The target is a bacterial protein of the nuclear transport factor 2 family: MNTAEGVLDLHRVAINDRDLEAYRATMHFPFTYQNYSGVALTIATAADVGSAAQLPWNIILRSDPKWRQTTFDTVEAVARSVSSAVFKVRFRRIDDGGRASGAYQAIWIATFRDGRWGIQFRHNLGLEEA

The starting binder is a nanobody (VHH): QVQLVESGGGLVQAGGSLRLSCAASGSTSGIYKMGWYRQAPGKERELVAAIISIVSITYYADSVKGRFTISRDNAKNTVYLQMNSLKPEDTAVYYCAARKTGERFTYWGQGTQVTVSS

Predicted structure:
């Protein structure tokens, strides 16, 4: 049995490693993503991942061509029930030279359905104001 | 480097069962996914089943759901594929595969032949 925290971290690993199968396996559907630059997408089913929607590494690389991986500074559960967990995530992007960006913030929502946790929602808020 | 060694292949009659094993050795820290692919003659290699470490999430190709079960022994860094109700179309070379955190390539085993006679 997975945990909400475990699936959230594995989802990050799948994005970092551009692992479509792991990425899809850590999701629940319908899935939504939004970000600070106006990207918005809804993926209705697992079969739609990678065929009809922008993949996260493609979205990231369009804006940050030197991105190599994302690291979490903090993962804070801000609301929780038996079937849902809402996380405030503070993260950094590491470039091909190992340099870290400023801190980004995001809201990730995991849900428990069909006997497992999965990521159902991400919203990337962008760089944290100093 | 990760080395993967498969075992358990062979010849079996349709409706029968086999259990494949894949032992990982070497620099195994950080392996987050292990799985099985298969390749029949003249066909592309296809994913059969995978298990994602830590959270124990499993994936199965539609053609094997309900018949195949993937499992893992973390203490031995070994993954298993229990194959039940085998059909002639399951005949293929079965490859163990592993992915390691921070690497964007797949480690492959040498493969083990599974032949299902009608």
């Amino acid at each position: 049995m997975n945990t909400a925290e475990g699936v959230l971290d594995l989802h990050r690993v799948a994005i970092n490693d551009r692992d479509l199968e792991a990425y899809r396996a850590t999701m629940h559907f319908p899935f939504t993503y939004q970000n600070y630059s106006g990207v918005a997408l809804t993926i209705a089913t697992a079969a739609d991942v990678g065929s009809a929607a922008q993949l996260p590494w493609n979205i990231i690389l369009r804006s940050d061509p030197k991105w190599r991986q994302t690291t979490f500074d903090t993962v804070e559960a801000v609301a929780r029930s038996v079937s849902s967990a809402v996380f405030k995530v503070r993260f950094r992007r590491i470039d091909d030279g190992g340099r870290a960006s400023g801190a980004y913030q995001a809201i990730w929502i995991a849900t428990f359905r069909d006997g497992r946790w999965g990521i159902q929602f991400r919203h990337n808020l962008g760089l944290e104001e100093a | 480097q990760v080395q993967l060694v498969e075992s358990g292949g062979g010849l079996v009659q349709a409706g029968g069962s086999l259990r494949l094993s894949c032992a990982a050795s070497g620099s195994t820290s950080g392996i987050y996914k292990m799985g099985w692919y298969r390749q029949a003659p003249g066909k592309e290699r296809e994913l059969v089943a995978a298990i994602i470490s830590i959270v124990s999430i499993t994936y199965y190709a539609d053609s094997v759901k309900g018949r195949f079960t993937i499992s893992r022994d973390n203490a031995k860094n070994t993954v298993y594929l229990q194959m039940n109700s085998l059909k002639p179309e399951d005949t293929a070379v079965y490859y163990c595969a592993a992915r390691k955190t921070g690497e964007r390539f797949t480690y492959w085993g040498q493969g083990t032949q599974v032949t299902v006679s009608s």

Residues are numbered sequentially along each chain, not by an antibody scheme. The site is a mostly helical surface near the target's N-terminus, with nonpolar L10, V13, A22 and A25 beside a charged stretch of D17, R18, D19 and E21. All structures and outcomes here are computational predictions, untested by experiment. Each step alters the baseline, the best design so far, and is compared with it.

## Step 1: R99K

The binder's R99, in CDR3, hydrogen-bonds to the backbone of target D17 and rests against D19. With lysine there, the design ranks worse. The model cannot place it reliably on the target. Lysine keeps the charge, so arginine's reach and flat, hydrogen-bonding guanidinium group may be what matters.

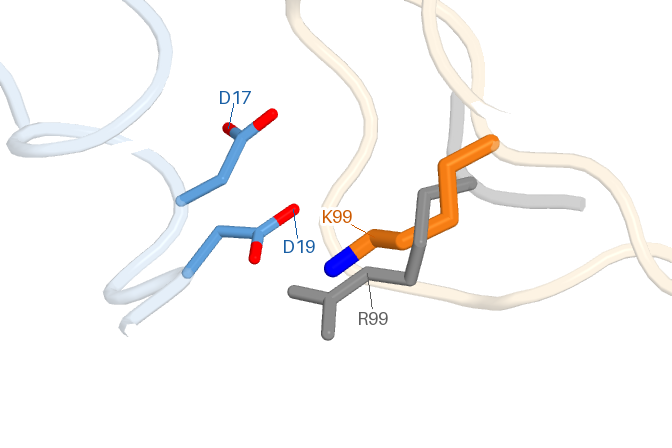
R99K near target D17 and D19, with the old side chain gray, the new one orange and target residues blue. Here and below, any dashes link polar atoms that lie close in one sampled model; only those that persist from model to model count as bonds in the text.

## Step 2: Y32R

Y32, in the binder's CDR1, lies against target L10, V13 and D19 and hydrogen-bonds to D19. The substitution gives a predicted loss. No dependable binding mode emerges. Arginine could pair with the aspartate, but it is probably a poor substitute for a ring beside leucine and valine.

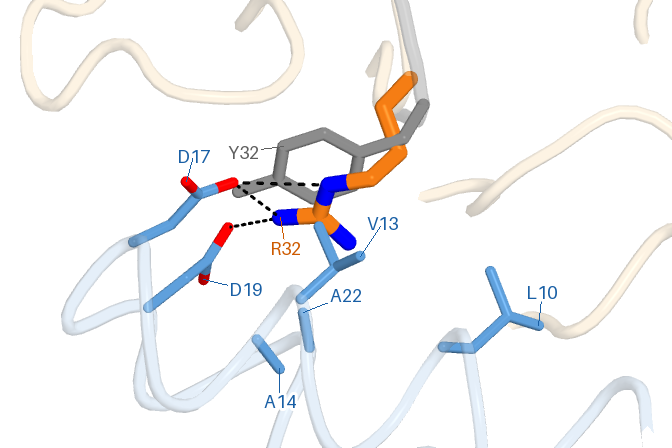
Y32R with target L10, V13, D19 and their neighbors.

## Step 3: R99K/T101I

The lysine that displaces R99 from target D17 and D19 returns, now with a substitution at CDR3's T101, which only grazes target V13 and D17. This variant is a poorer predicted binder. Its placement is uncertain. R99K was a loss alone, so we learn only that isoleucine does not rescue it.

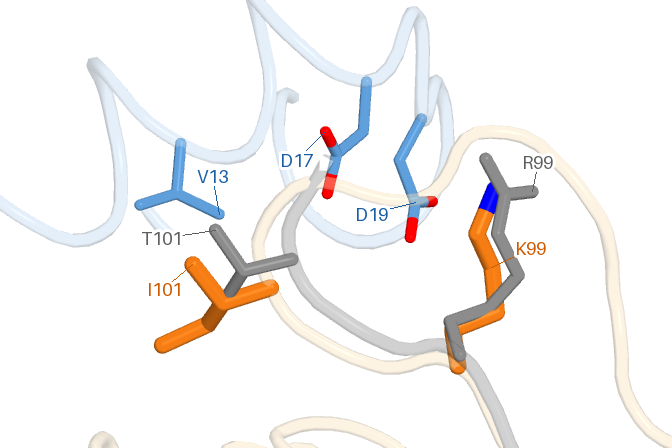
R99K/T101I beside target V13, D17 and D19.

## Step 4: E103N

The binder's E103, also in CDR3, brushes target D17. The ranking is essentially unchanged. Asparagine makes the same marginal contact, while binder R99 gains a salt bridge to target D19. Removing an acid near an aspartate sounds useful, but this side chain seems too peripheral to matter. The baseline keeps E103.

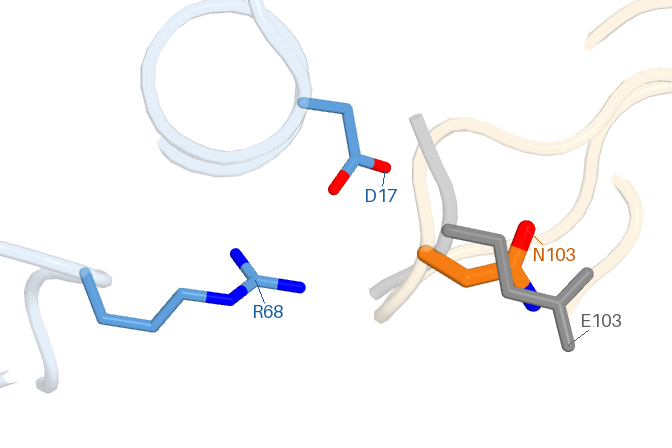
E103N with target D17 and R68.

## Step 5: R104P

R104, in CDR3, hydrogen-bonds to the backbone of target N16 and R68 and lies along D17 and R18, despite the nearby positive charges of R18 and R68. Proline brings a predicted loss. The model finds no convincing arrangement of the complex. Proline removes the like charge but cannot donate those hydrogen bonds, which are probably worth more.

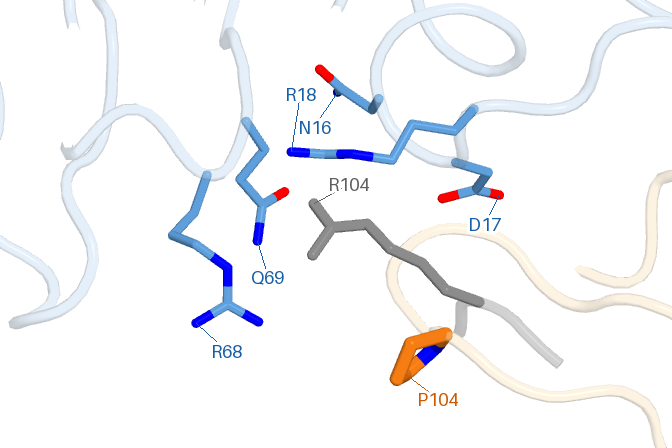
R104P near target N16, D17, R18 and R68.

## Step 6: S53M

S53, in the binder's CDR2, makes only glancing contact with target L10. The variant ranks about level with the baseline. Methionine finds no lasting partner, though binder I52 now reaches target A25, and binder Y59 meets target E21 and hydrogen-bonds to its backbone. These additions bring no net benefit, and S53 stays.

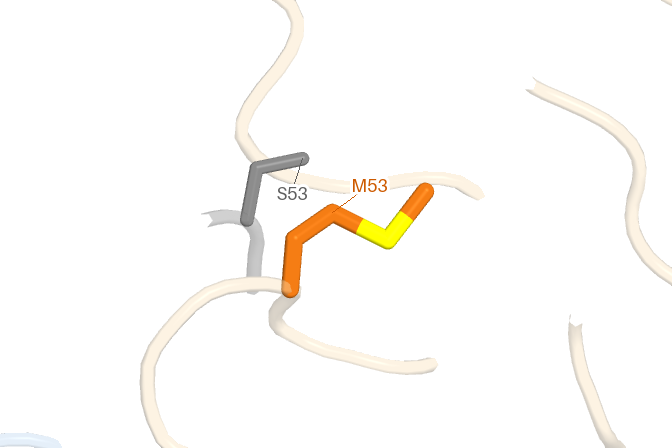
S53M, with no target residue near enough to draw.

## Step 7: I57L

The binder's I57, in CDR2, sits against target A25. Its isomer leucine ranks worse. The predicted docking is unreliable, so contacts cannot explain the result. One possibility is that isoleucine's branching close to the backbone suits the local structure.

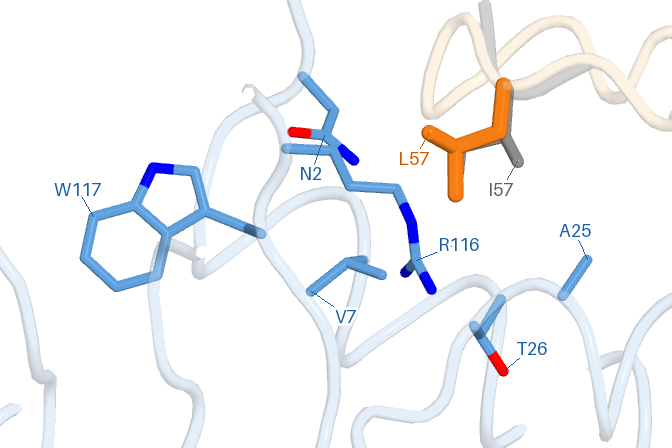
I57L laid onto the earlier design's pose, near target A25, T26 and R116.

## Step 8: Y32T/K33Y

In CDR1, Y32 covers target L10, V13 and D19, while K33 forms salt bridges with target D19 and E21. Replacing both makes a poorer predicted binder. It has no well-defined position on the target. Losing the ring at 32 or the charge at 33 could be responsible, and this step cannot separate them.

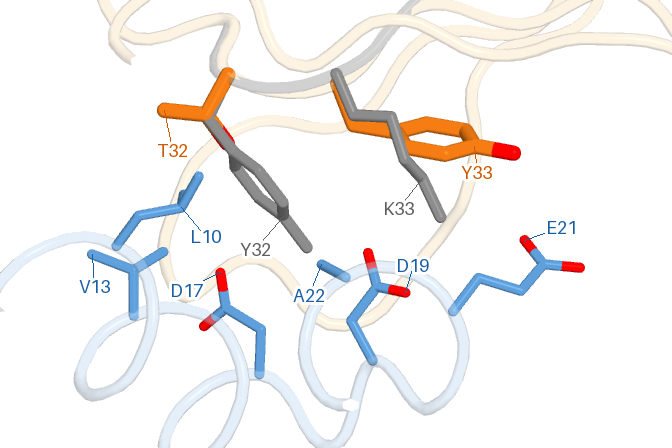
Y32T/K33Y laid onto the earlier design's pose, near target L10, V13, D19 and E21.

## Step 9: K33R/I54G

Binder K33 pairs with target D19 and E21, whereas I54, in CDR2, has no consistent contact. Together the substitutions give a large predicted gain and become the baseline.

R33 keeps the salt bridge to target D19 and lies against E21 and A22. G54 stays clear of the target, and binder Y32 loses contact with target L10. Arginine may fit the acidic patch better by adding a broad contact surface to its charge, or glycine may let CDR2 relax. Neither is tested alone, so the credit is shared.

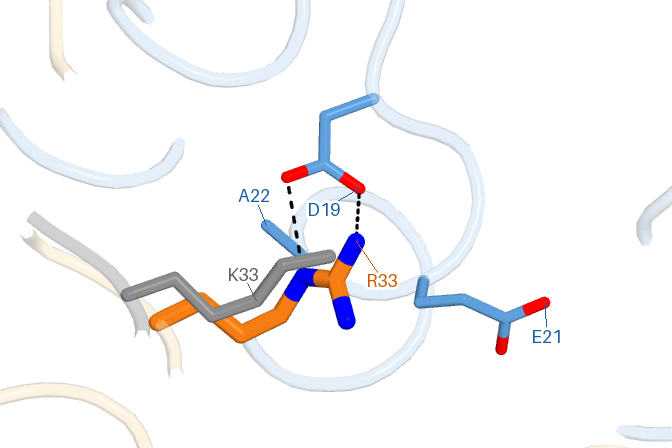
K33R with target D19, E21 and A22.

## Step 10: R104Y

Binder R104 still hydrogen-bonds to the backbone of target N16 and R68. With tyrosine, the design ranks far worse. Its binding mode is unresolved. A bulky side chain with a hydroxyl apparently cannot reproduce arginine's bonding, even though it too removes the like charge.

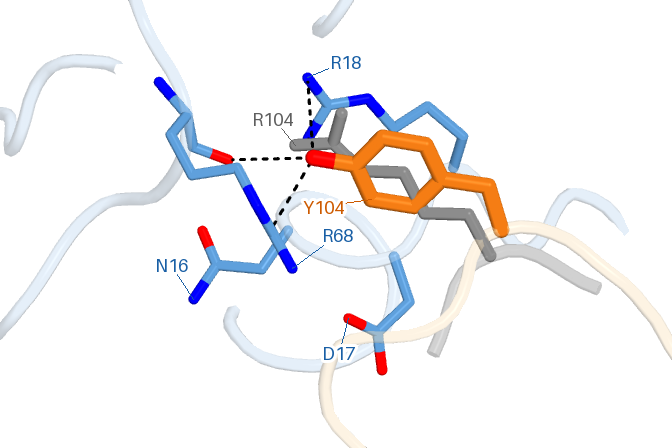
R104Y beside target N16, D17, R18 and R68.

## Step 11: V55F

In the current baseline, CDR2's V55 contacts target N2 and L10. The result is a large predicted loss. Phenylalanine keeps those partners and adds target G6, so the contacts alone do not explain it. The ring may be too bulky to sit comfortably against the helix.

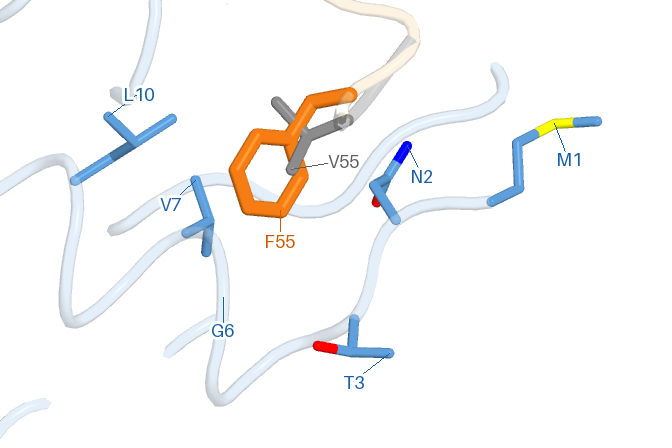
V55F near target N2, G6, L10 and neighboring residues.

## Step 12: R104K

Lysine is the closest replacement for binder R104, which reaches the backbone of target N16 and R68. The variant is a much poorer predicted binder. Again the model cannot settle on a placement. Taken with proline and tyrosine, this suggests that the position needs the guanidinium geometry and that charge alone is insufficient.

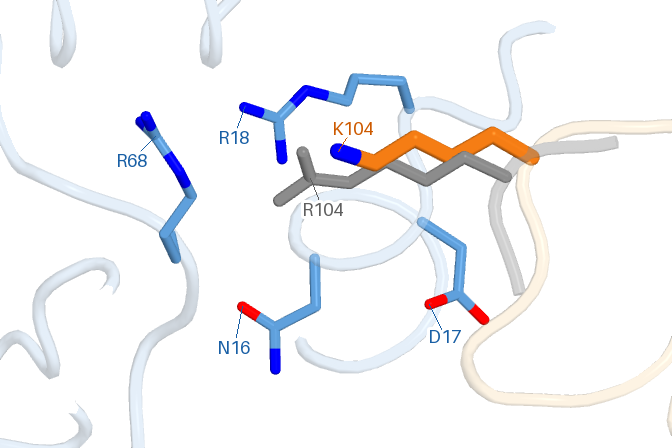
R104K with target N16, D17, R18 and R68.

## Step 13: G102I

The backbone of binder G102, in CDR3, hydrogen-bonds to target D17. Isoleucine ranks far worse. No trustworthy complex is predicted. Glycine probably permits a close approach or a loop conformation that a branched side chain prevents.

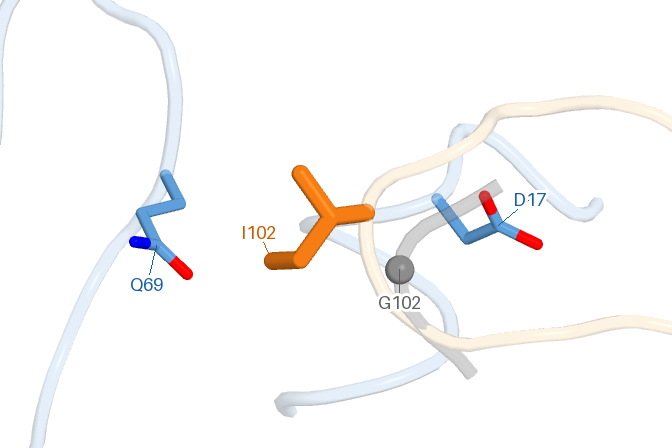
G102I near target D17 and Q69.

## Step 14: V55T

Threonine is similar in shape to binder V55, which touches target N2 and L10, but has a hydroxyl in place of a methyl. The predicted loss is large. T55 no longer meets N2 and only skims L10. Since phenylalanine also loses, the position seems to need a side chain that is both compact and nonpolar.

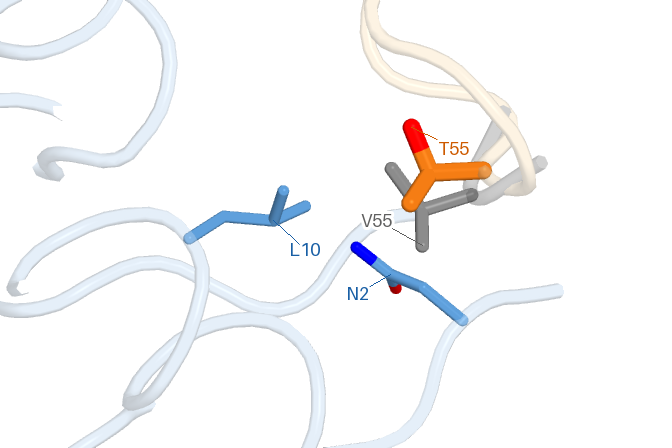
V55T with target N2 and L10.

## Step 15: Y32K

Binder Y32 now rests against target V13, D19 and A22, still hydrogen-bonding to D19. Lysine makes a far poorer predicted binder. The model is unsure where it docks. As with arginine, a flexible cation seems unable to replace tyrosine on this partly nonpolar surface.

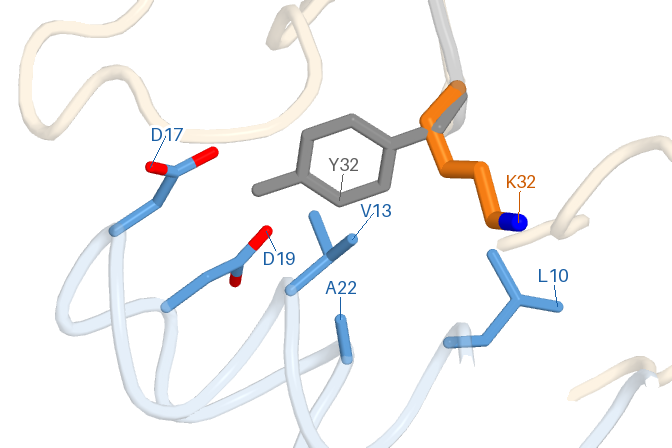
Y32K laid onto the earlier design's pose, near target V13, D19 and A22.

## Step 16: I52L

The binder's I52, in CDR2, contacts target L10, A22 and A25. Leucine ranks far better and joins the baseline.

L52 keeps L10 and A22 but not A25. Elsewhere on the binder, Y32 regains target L10, framework Y37 meets target E21 as L47 leaves it, and Y59 hydrogen-bonds to E21. Moving the side chain's branch point may let the whole face seat better. The same swap was a loss at 57, so the value of a conservative substitution depends on its surroundings.

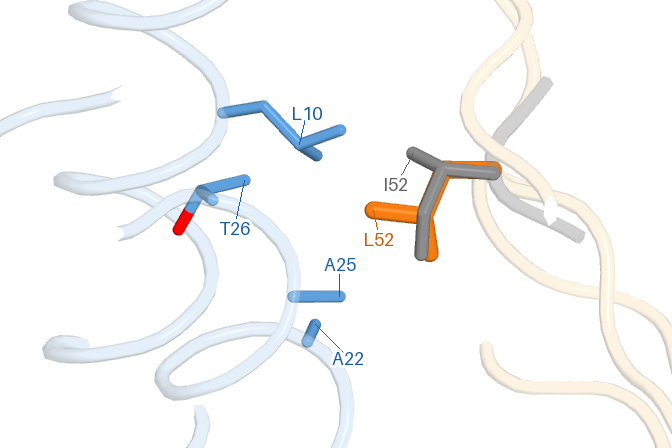
I52L with target L10, A22, A25 and T26.

## Step 17: S53I

Binder S53 remains at the fringe of target L10. Isoleucine gives a predicted gain and is carried forward.

I53 is just as marginal a contact, but binder L52 now reaches target A25, and the backbone of binder V55 hydrogen-bonds to target N2. The effect is probably indirect, through the shape of CDR2. Methionine made no difference on an earlier baseline, so branching or the intervening substitutions may matter more than hydrophobicity.

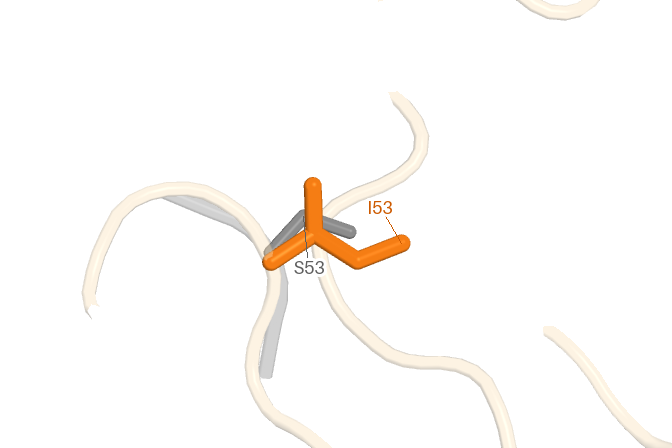
S53I, with no target residue close enough to be shown.

## Step 18: Y32W

Binder Y32 again touches target L10, V13 and D19, with its hydrogen bond to D19. Tryptophan produces a large predicted loss.

W32 spreads onto target D17 and A22 as well, but the hydrogen bond is gone. Binder V55, I57 and Y59 pick up contacts, while R33 and Y37 lose close packing with target E21, and L52 with target A22. The larger ring likely displaces its neighbors, and the extra contacts do not compensate.

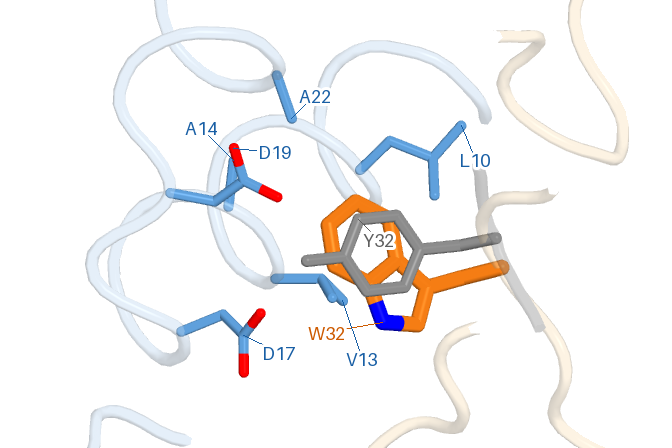
Y32W with target L10, V13, D17, D19 and A22.

## What the target wants

The best design comes from step 17, carries K33R/I52L/S53I/I54G, and ranks far better than the start, with a confidently modelled interface: QVQLVESGGGLVQAGGSLRLSCAASGSTSGIYRMGWYRQAPGKERELVAAILIGVSITYYADSVKGRFTISRDNAKNTVYLQMNSLKPEDTAVYYCAARKTGERFTYWGQGTQVTVSS

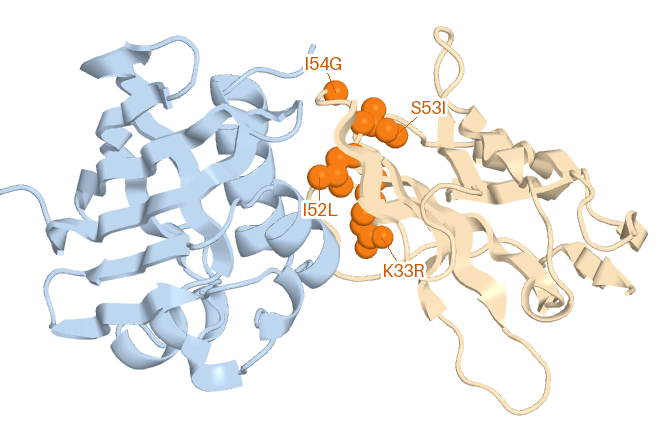
The final complex, with the target pale blue, the binder pale orange and side chains that differ from the start as orange spheres.

On the target's nonpolar helical surface, the predictions favor closely fitted aliphatic side chains. Binder L52 covers target L10, A22 and A25, and binder V55 fits against target G6, V7 and L10. Isoleucine is preferred to leucine at binder 57, which ends up against target R116. Binder I53 and G54 make little or no contact and may help shape the loop, though G54 is only tested alongside R33.

At the acidic patch, the predictions favor tyrosine at binder 32, joining target L10 and V13 to a hydrogen bond with D19. They also favor a positive side chain at 33, where the final arginine bridges target D19 and E21. Binder Y37 and Y59 add hydrogen bonds to E21, though neither is varied. In CDR3, arginines at 99 and 104 bond to the target's backbone, and glycine at 102 bonds to target D17.

The predictions argue against lysine for either CDR3 arginine, removing R104 to relieve its like charge, and bulk at 102. They also disfavor a large or polar residue at 55, and a cation or larger ring at 32.